Client: Which surface of the target does this minibinder cover? The target is a PDZ domain-containing protein from Clupeocephala, possibly just one domain of it, and the binder has 93 residues.

Target sequence: DRCKLHNVALSGGAPWGFTLRGGLEHGEPLIITKVEEGSKAAAVRLQAGDELVTINEVPLNGYRQEAICLVKGSHKTLTLEVKR

Starting binder: SEEEVERKMEDAERLFKTQIKANAEDGGRLSGEDYVLSLMVAGTRYRLKDEYVEEGKKEVRREYERVKHMKKGRNEAMLRILLKVLRKILRRQ

Folding the sequences together gives this model.
Amino acid sequence: DRCKLHNVALSGGAPWGFTLRGGLEHGEPLIITKVEEGSKAAAVRLQAGDELVTINEVPLNGYRQEAICLVKGSHKTLTLEVKR
Amino acid sequence: SEEEVERKMEDAERLFKTQIKANAEDGGRLSGEDYVLSLMVAGTRYRLKDEYVEEGKKEVRREYERVKHMKKGRNEAMLRILLKVLRKILRRQ
């Protein structure tokens, strides 16, 4: 299986400019569904379809609510690891 | 089981330390709500019952108010408080 891991670092605080969908609450992988044009997420080439696997060095268990809480705790910087 | 609780506590200590370190590097004096968010992450990760998490949030806020003026060691004190609260919740469920 040739999934590639990509690490990105967003700076400057929220809003970050991406939307999540899915999650283990629904039996699905946690997927980025939209990256806003001109956003911090776009600037680091985050892409729709990326599966979110790590936030701020915390490996995710797949629940969307966990990911939301971790993002909310990121005041200036947000680091993500995604599978593409 | 008690073994499962201890495994979760070990995992949670790493989780909380990672979150506290990341927030401190984010240039910040952590607020009480930052520690509440840490407990909420644990709530989803370990599937804690909502009512126990809500009680835990109140305790975390109270403890933060008690220690918020410490000149040193506040993050360490709050780490101990988070772990104490989590252990209580895990043993209740």

Consultant: It covers the face of a target helix, from Q65 to G73, a loop stretch from N56 to Y63, and H75 to L78, where another loop enters a strand. The binder meets this surface with helices 1 and 2 and an adjoining loop. All structures and effects on binding here are computed, not measured.

Client: With the starting design as the baseline, what does R45Y do?

Consultant: It comes out far behind in the prediction. Binder R45, on helix 2, forms a salt bridge with target E66 and a hydrogen bond to the backbone of target P59. With tyrosine, the binder cannot be placed reliably, plausibly because a neutral ring cannot stand in for that long, charged side chain.

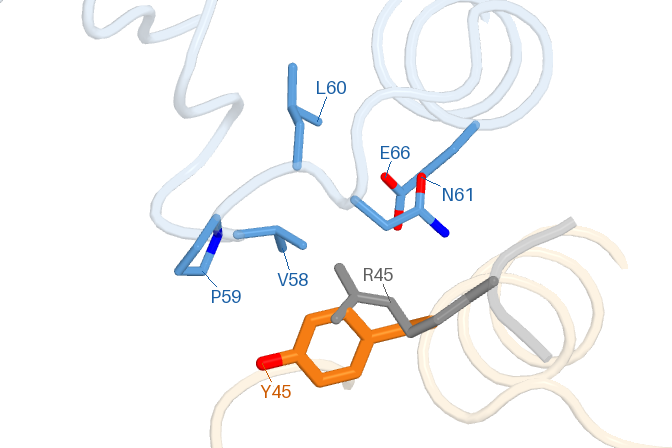
R45Y is shown with the old side chain in gray, the new one in orange, and target residues, including P59 and E66, in blue. Dashes in these pictures mark polar contacts in a single prediction; a bond that most other predictions lack is treated as absent in the text.

Client: What about D34P/R45K?

Consultant: The pair is predicted to be strongly deleterious, and its position on the target is uncertain. Binder D34, on helix 2, hydrogen-bonds to target H75 in the baseline. Proline lacks that carboxylate and may distort the helix, while lysine keeps the charge at 45 but changes its shape. This variant cannot separate those effects.

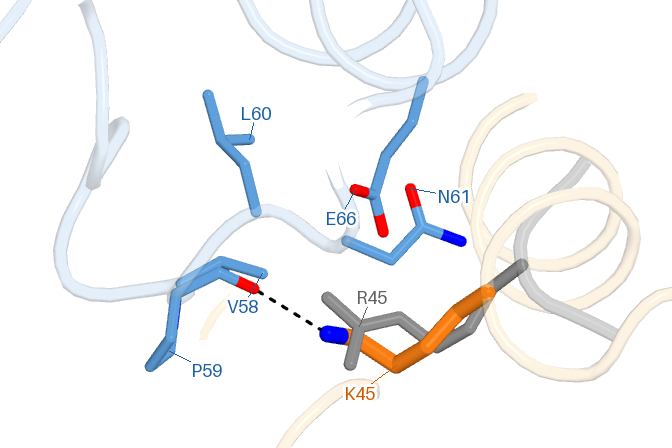
R45K is shown near target P59, N61 and E66.

Client: How does T44A fare?

Consultant: The modelled interaction gets much stronger, and T44A enters the baseline. Alanine on helix 2 rests against target Q65 and E66, as threonine does. Its smaller size and preference for helices may improve the fit. The contacts alone do not explain the gain, since binder V41 loses touch with target E66 and binder R47 loses its hydrogen bond to target Y63.

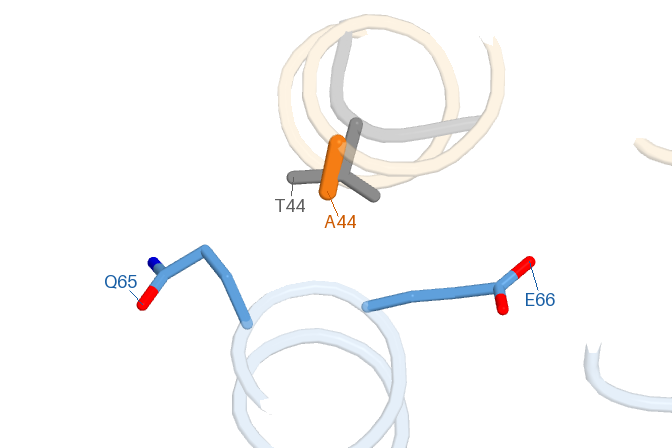
T44A is shown beside target Q65 and E66.

Client: And V41K on that baseline?

Consultant: Computed binding goes down sharply. Binder V41, on helix 2, sits against target C69 and L70, a nonpolar patch. The variant has no dependable docked structure, but burying a charge there would probably be costly.

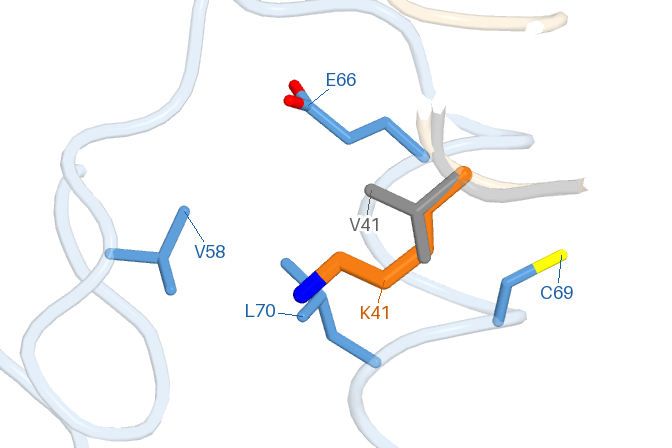
V41K is superimposed on the baseline pose near target C69 and L70.

Client: What happens with R45L?

Consultant: It is predicted to be very harmful. In this baseline, arginine lies against target N61 and E66 while keeping its salt bridge and its bond to target P59. Leucine's side chain can form neither polar link, which may be why no clear binding arrangement emerges.

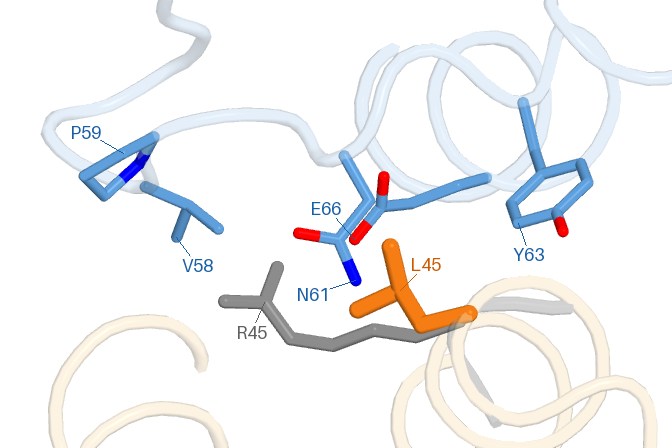
R45L is overlaid on the baseline pose with target P59, N61 and E66.

Client: And R47I, in the binder's loop?

Consultant: This variant falls far behind in the prediction, with no trustworthy placement. Binder R47 leans on target Y63. Arginine can lie along an aromatic ring, and the shorter, branched isoleucine may be unable to match that fit.

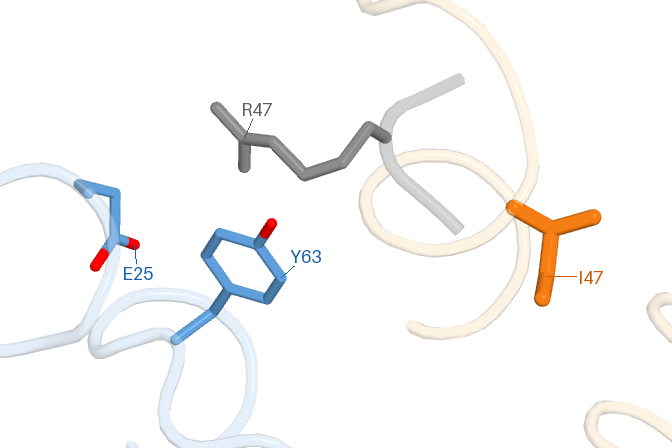
R47I is laid onto the baseline pose beside target E25 and Y63.

Client: What does R45K do alone?

Consultant: The modelled interaction gets weaker. Lysine keeps the salt bridge to target E66 and the bond to target P59, and its backbone hydrogen-bonds to target N61, but it no longer packs against N61. Charge seems to do only part of the job, with arginine's broad tip perhaps supplying the rest.

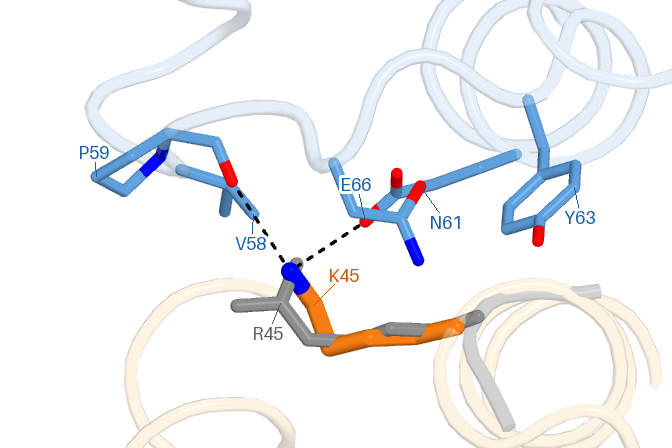
R45K appears among target P59, N61, Y63 and E66.

Client: How about V41I/R45E?

Consultant: Together they are predicted to be highly deleterious, leaving the complex ill defined. Glutamate would put a negative charge near target E66 in place of the salt bridge, and isoleucine would add bulk against target C69 and L70. Repulsion is a reasonable suspect, but neither mutation is isolated.

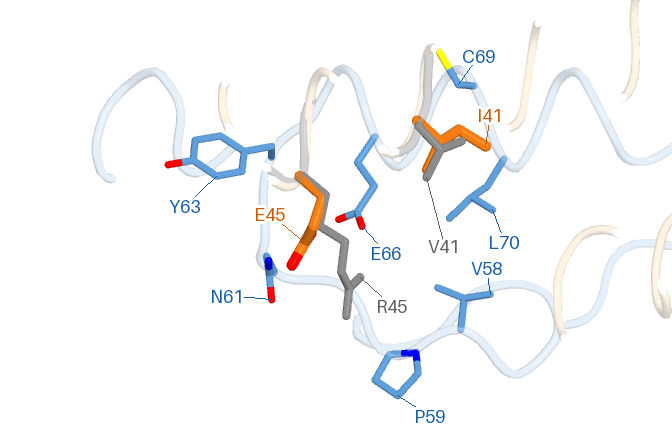
V41I/R45E is superimposed on the baseline pose near target E66, C69 and L70.

Client: On helix 1, what does T18M do?

Consultant: Computed binding goes down. Methionine touches target E57 and V58, just as threonine does, so the contacts give no clear reason. A longer, more flexible chain may cost more to hold in place.

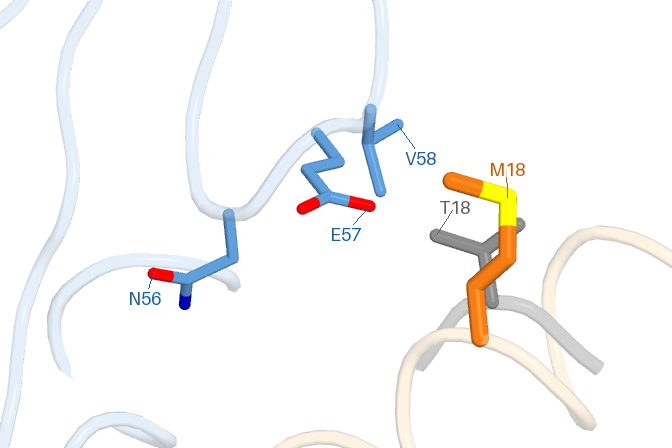
T18M is shown with target N56, E57 and V58.

Client: What is the result for R45T?

Consultant: It comes out well behind in the prediction, a large loss. Threonine hydrogen-bonds to target E66 and, through its backbone, to target N61, but the salt bridge and the bond to target P59 disappear. Binder N23 gains contacts with target G73 and H75, and binder A44 with target N61. Meanwhile binder T18 leaves target E57 and V58, and binder L37 leaves target C69. This suggests the binder shifts without its arginine anchor.

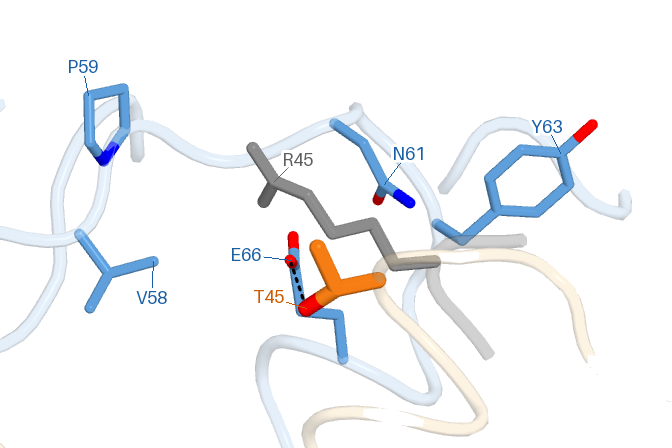
R45T is drawn near target P59, N61 and E66.

Client: And Q19G/D26E?

Consultant: The modelled interaction gets much weaker. Both mutations are on helix 1. Glycine gives up glutamine's contact with target L70 and may loosen the helix. Binder D26 hydrogen-bonds to the target backbone at H75, K76 and T77, and to the T77 side chain, whereas the longer glutamate engages only K76. Binder T18 also loses target E57. Either mutation, or both, could be responsible.

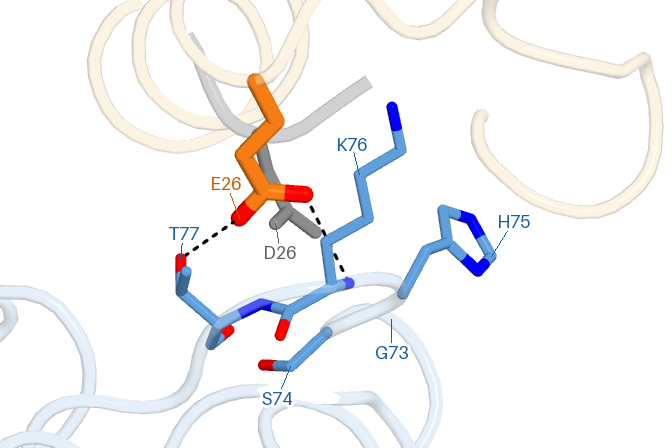
D26E is shown beside target H75, K76 and T77.

Client: What about L37I/M40E?

Consultant: This pair is predicted to be beneficial and joins T44A in the baseline. On helix 2, position 37 trades contact with target C69 for G73 while staying against target K72. Position 40 also leaves C69, and its new glutamate forms a salt bridge with K72. Pairing that lysine's charge while packing beside it makes chemical sense, though the credit belongs to the mutations jointly.

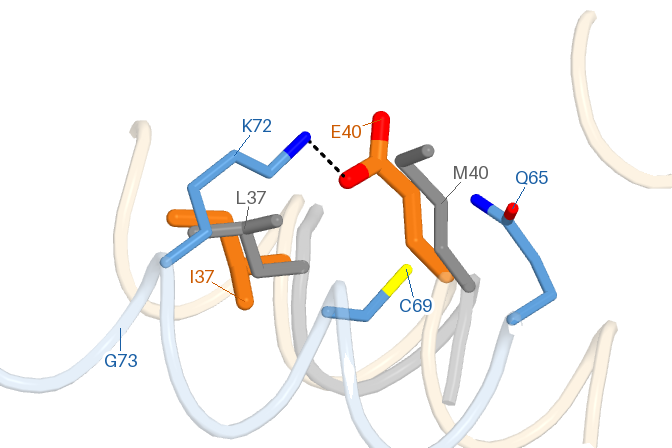
L37I/M40E is shown with target C69, K72 and G73.

Client: How does A22K compare with that?

Consultant: It comes out ahead in the prediction and is carried forward too. Alanine on helix 1 only grazes target N56. Lysine lies against N56 and reaches target T77, hydrogen-bonding to its backbone and side chain, which may account for the gain. Binder D26 settles against T77 but loses its bond to the target H75 backbone, and binder D34 stops packing against H75.

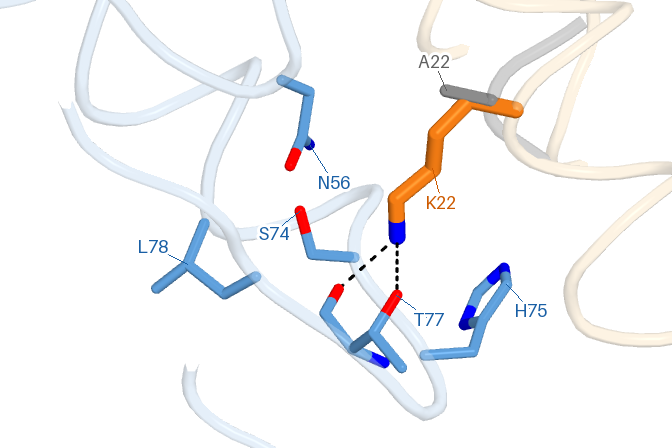
A22K is drawn with target N56, H75 and T77.

Client: What does M9L change?

Consultant: It is predicted to be neutral, so the baseline keeps methionine. Neither side chain at this helix 1 position makes lasting contact with the target.

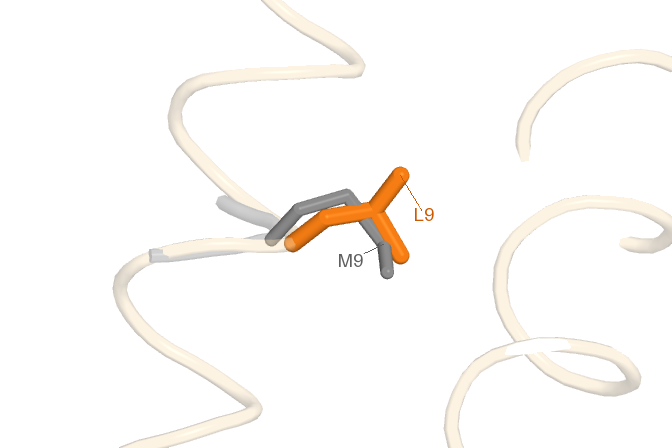
M9L is shown with no target residue close enough to draw.

Client: And K22T?

Consultant: Computed binding stays about level, and lysine remains in the baseline. Threonine loses the bonds to target T77 but sits against target N56 and E57. Binder K21 gains a salt bridge with E57, while binder E25 brings a like charge close to it. These changes may offset one another, so lysine's bonds appear replaceable.

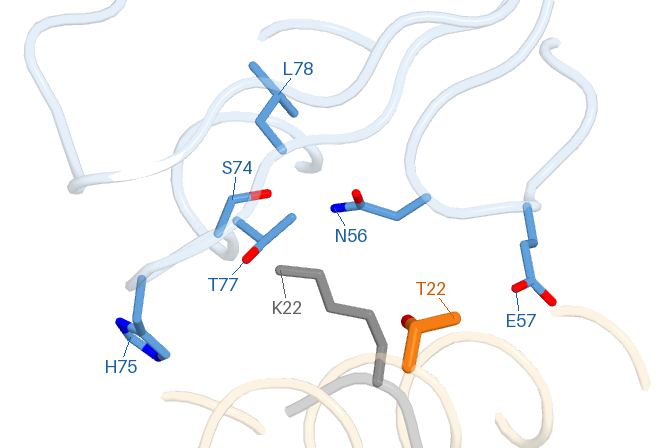
K22T is shown near target N56, E57 and T77.

Client: What happens with E40T?

Consultant: The mutation is predicted to be harmful. The salt bridge to target K72 goes, threonine merely brushes target C69, and binder I37 also loses its contact with K72. This supports a role for the glutamate in this baseline, without showing what L37I contributes alone.

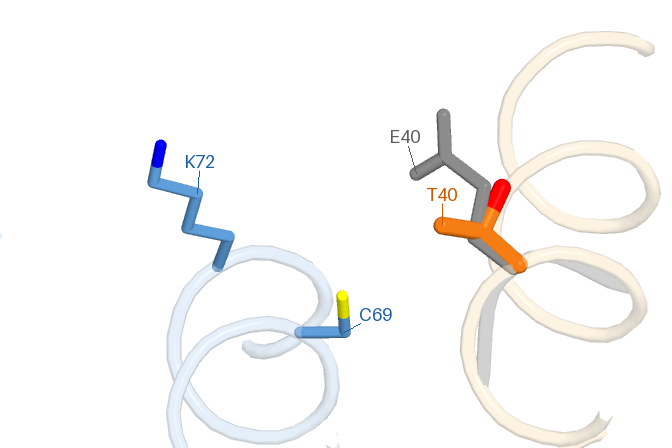
E40T is drawn beside target C69 and K72.

Client: How does R47Y fare?

Consultant: Computed binding drops steeply. Tyrosine still rests on target Y63, so the contacts do not explain the loss. Taken with R47I, it suggests that this loop position depends on arginine's charge or flexibility as well as on packing.

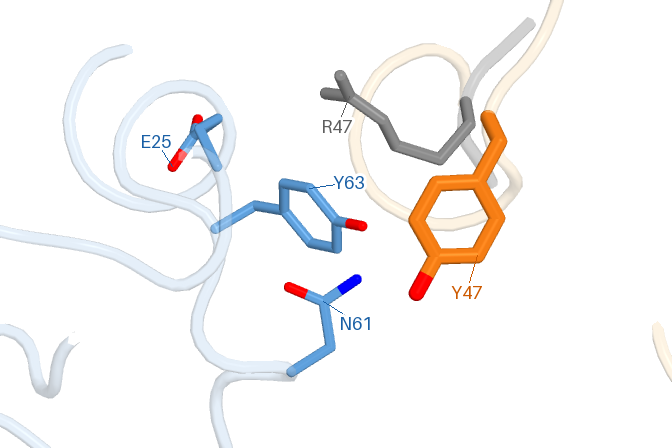
R47Y is shown with target E25, N61 and Y63.

Client: And A44M?

Consultant: The modelled interaction becomes far weaker. Methionine meets target Q65 and E66 as alanine does, and binder R47 regains its hydrogen bond to target Y63. However, binder Q19 loses target L70, and binder D26 loses its bond to the target T77 backbone. Since alanine also outperforms threonine here, extra bulk probably disturbs how the binder seats.

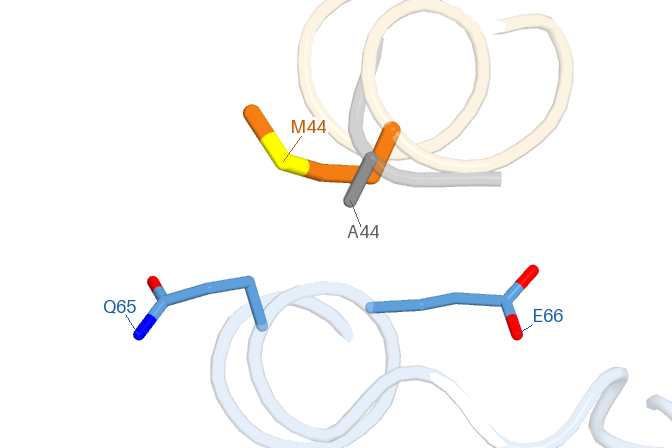
A44M appears next to target Q65 and E66.

Client: What about S38M?

Consultant: It is predicted to be harmless but no help, so serine stays. Neither residue at this helix 2 position holds a contact with the target. Binder T18 loses touch with target E57 and V58, at no evident cost.

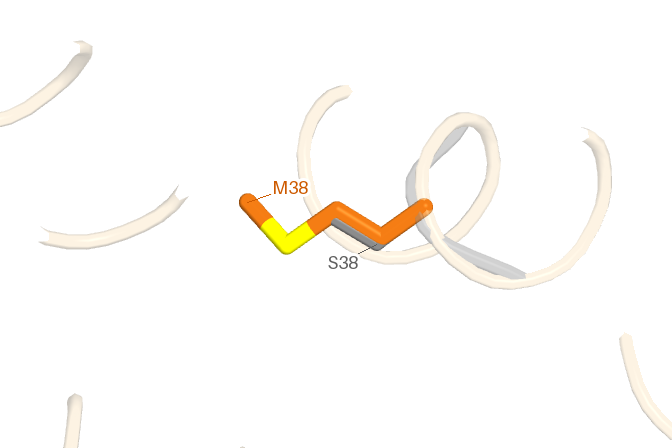
S38M is shown without target residues, as none is near enough to draw.

Client: Which design is best overall?

Consultant: The one carrying A22K/L37I/M40E/T44A. It comes out far ahead of the start in the prediction, and its interface is modelled with confidence.

Its sequence: SEEEVERKMEDAERLFKTQIKKNAEDGGRLSGEDYVISLEVAGARYRLKDEYVEEGKKEVRREYERVKHMKKGRNEAMLRILLKVLRKILRRQ

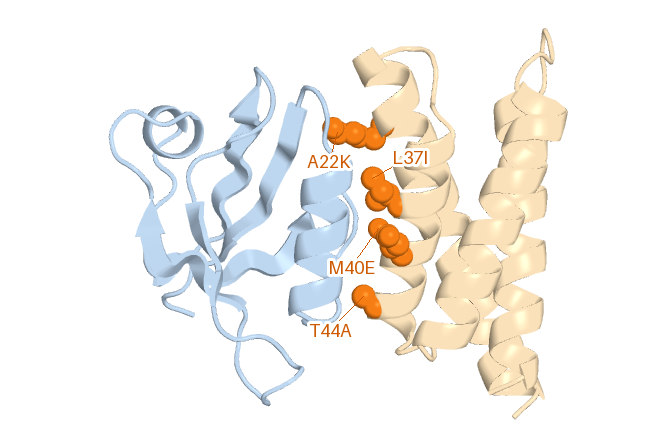
The whole final complex shows the target in pale blue and the binder in pale orange, with side chains that differ from the start as orange spheres.

Client: So what does this target want from a binder?

Consultant: On helix 2, the predictions favor arginine at 45, linking target E66, P59 and N61; even lysine falls short. They favor a small alanine at 44 against target Q65 and E66, nonpolar valine at 41 on target C69 and L70, and isoleucine at 37 with glutamate at 40 around target K72. In the loop, they prefer arginine at 47 beside target Y63.

On helix 1, lysine and threonine serve about equally at 22, and threonine is preferred to methionine at 18. The best design also keeps binder L15 on target V58, binder Q19 on target L70, and aspartates at 26 and 34 bonded to target T77 and H75 respectively, though none of these is tested alone.

The predictions argue against replacing either arginine, putting lysine at 41, enlarging 44 or removing the acid at 40. Proline and glycine in the helices deserve caution, although each appears only alongside another mutation. The substitutions at 9 and 38, which make no stable target contact, leave computed binding about where it is.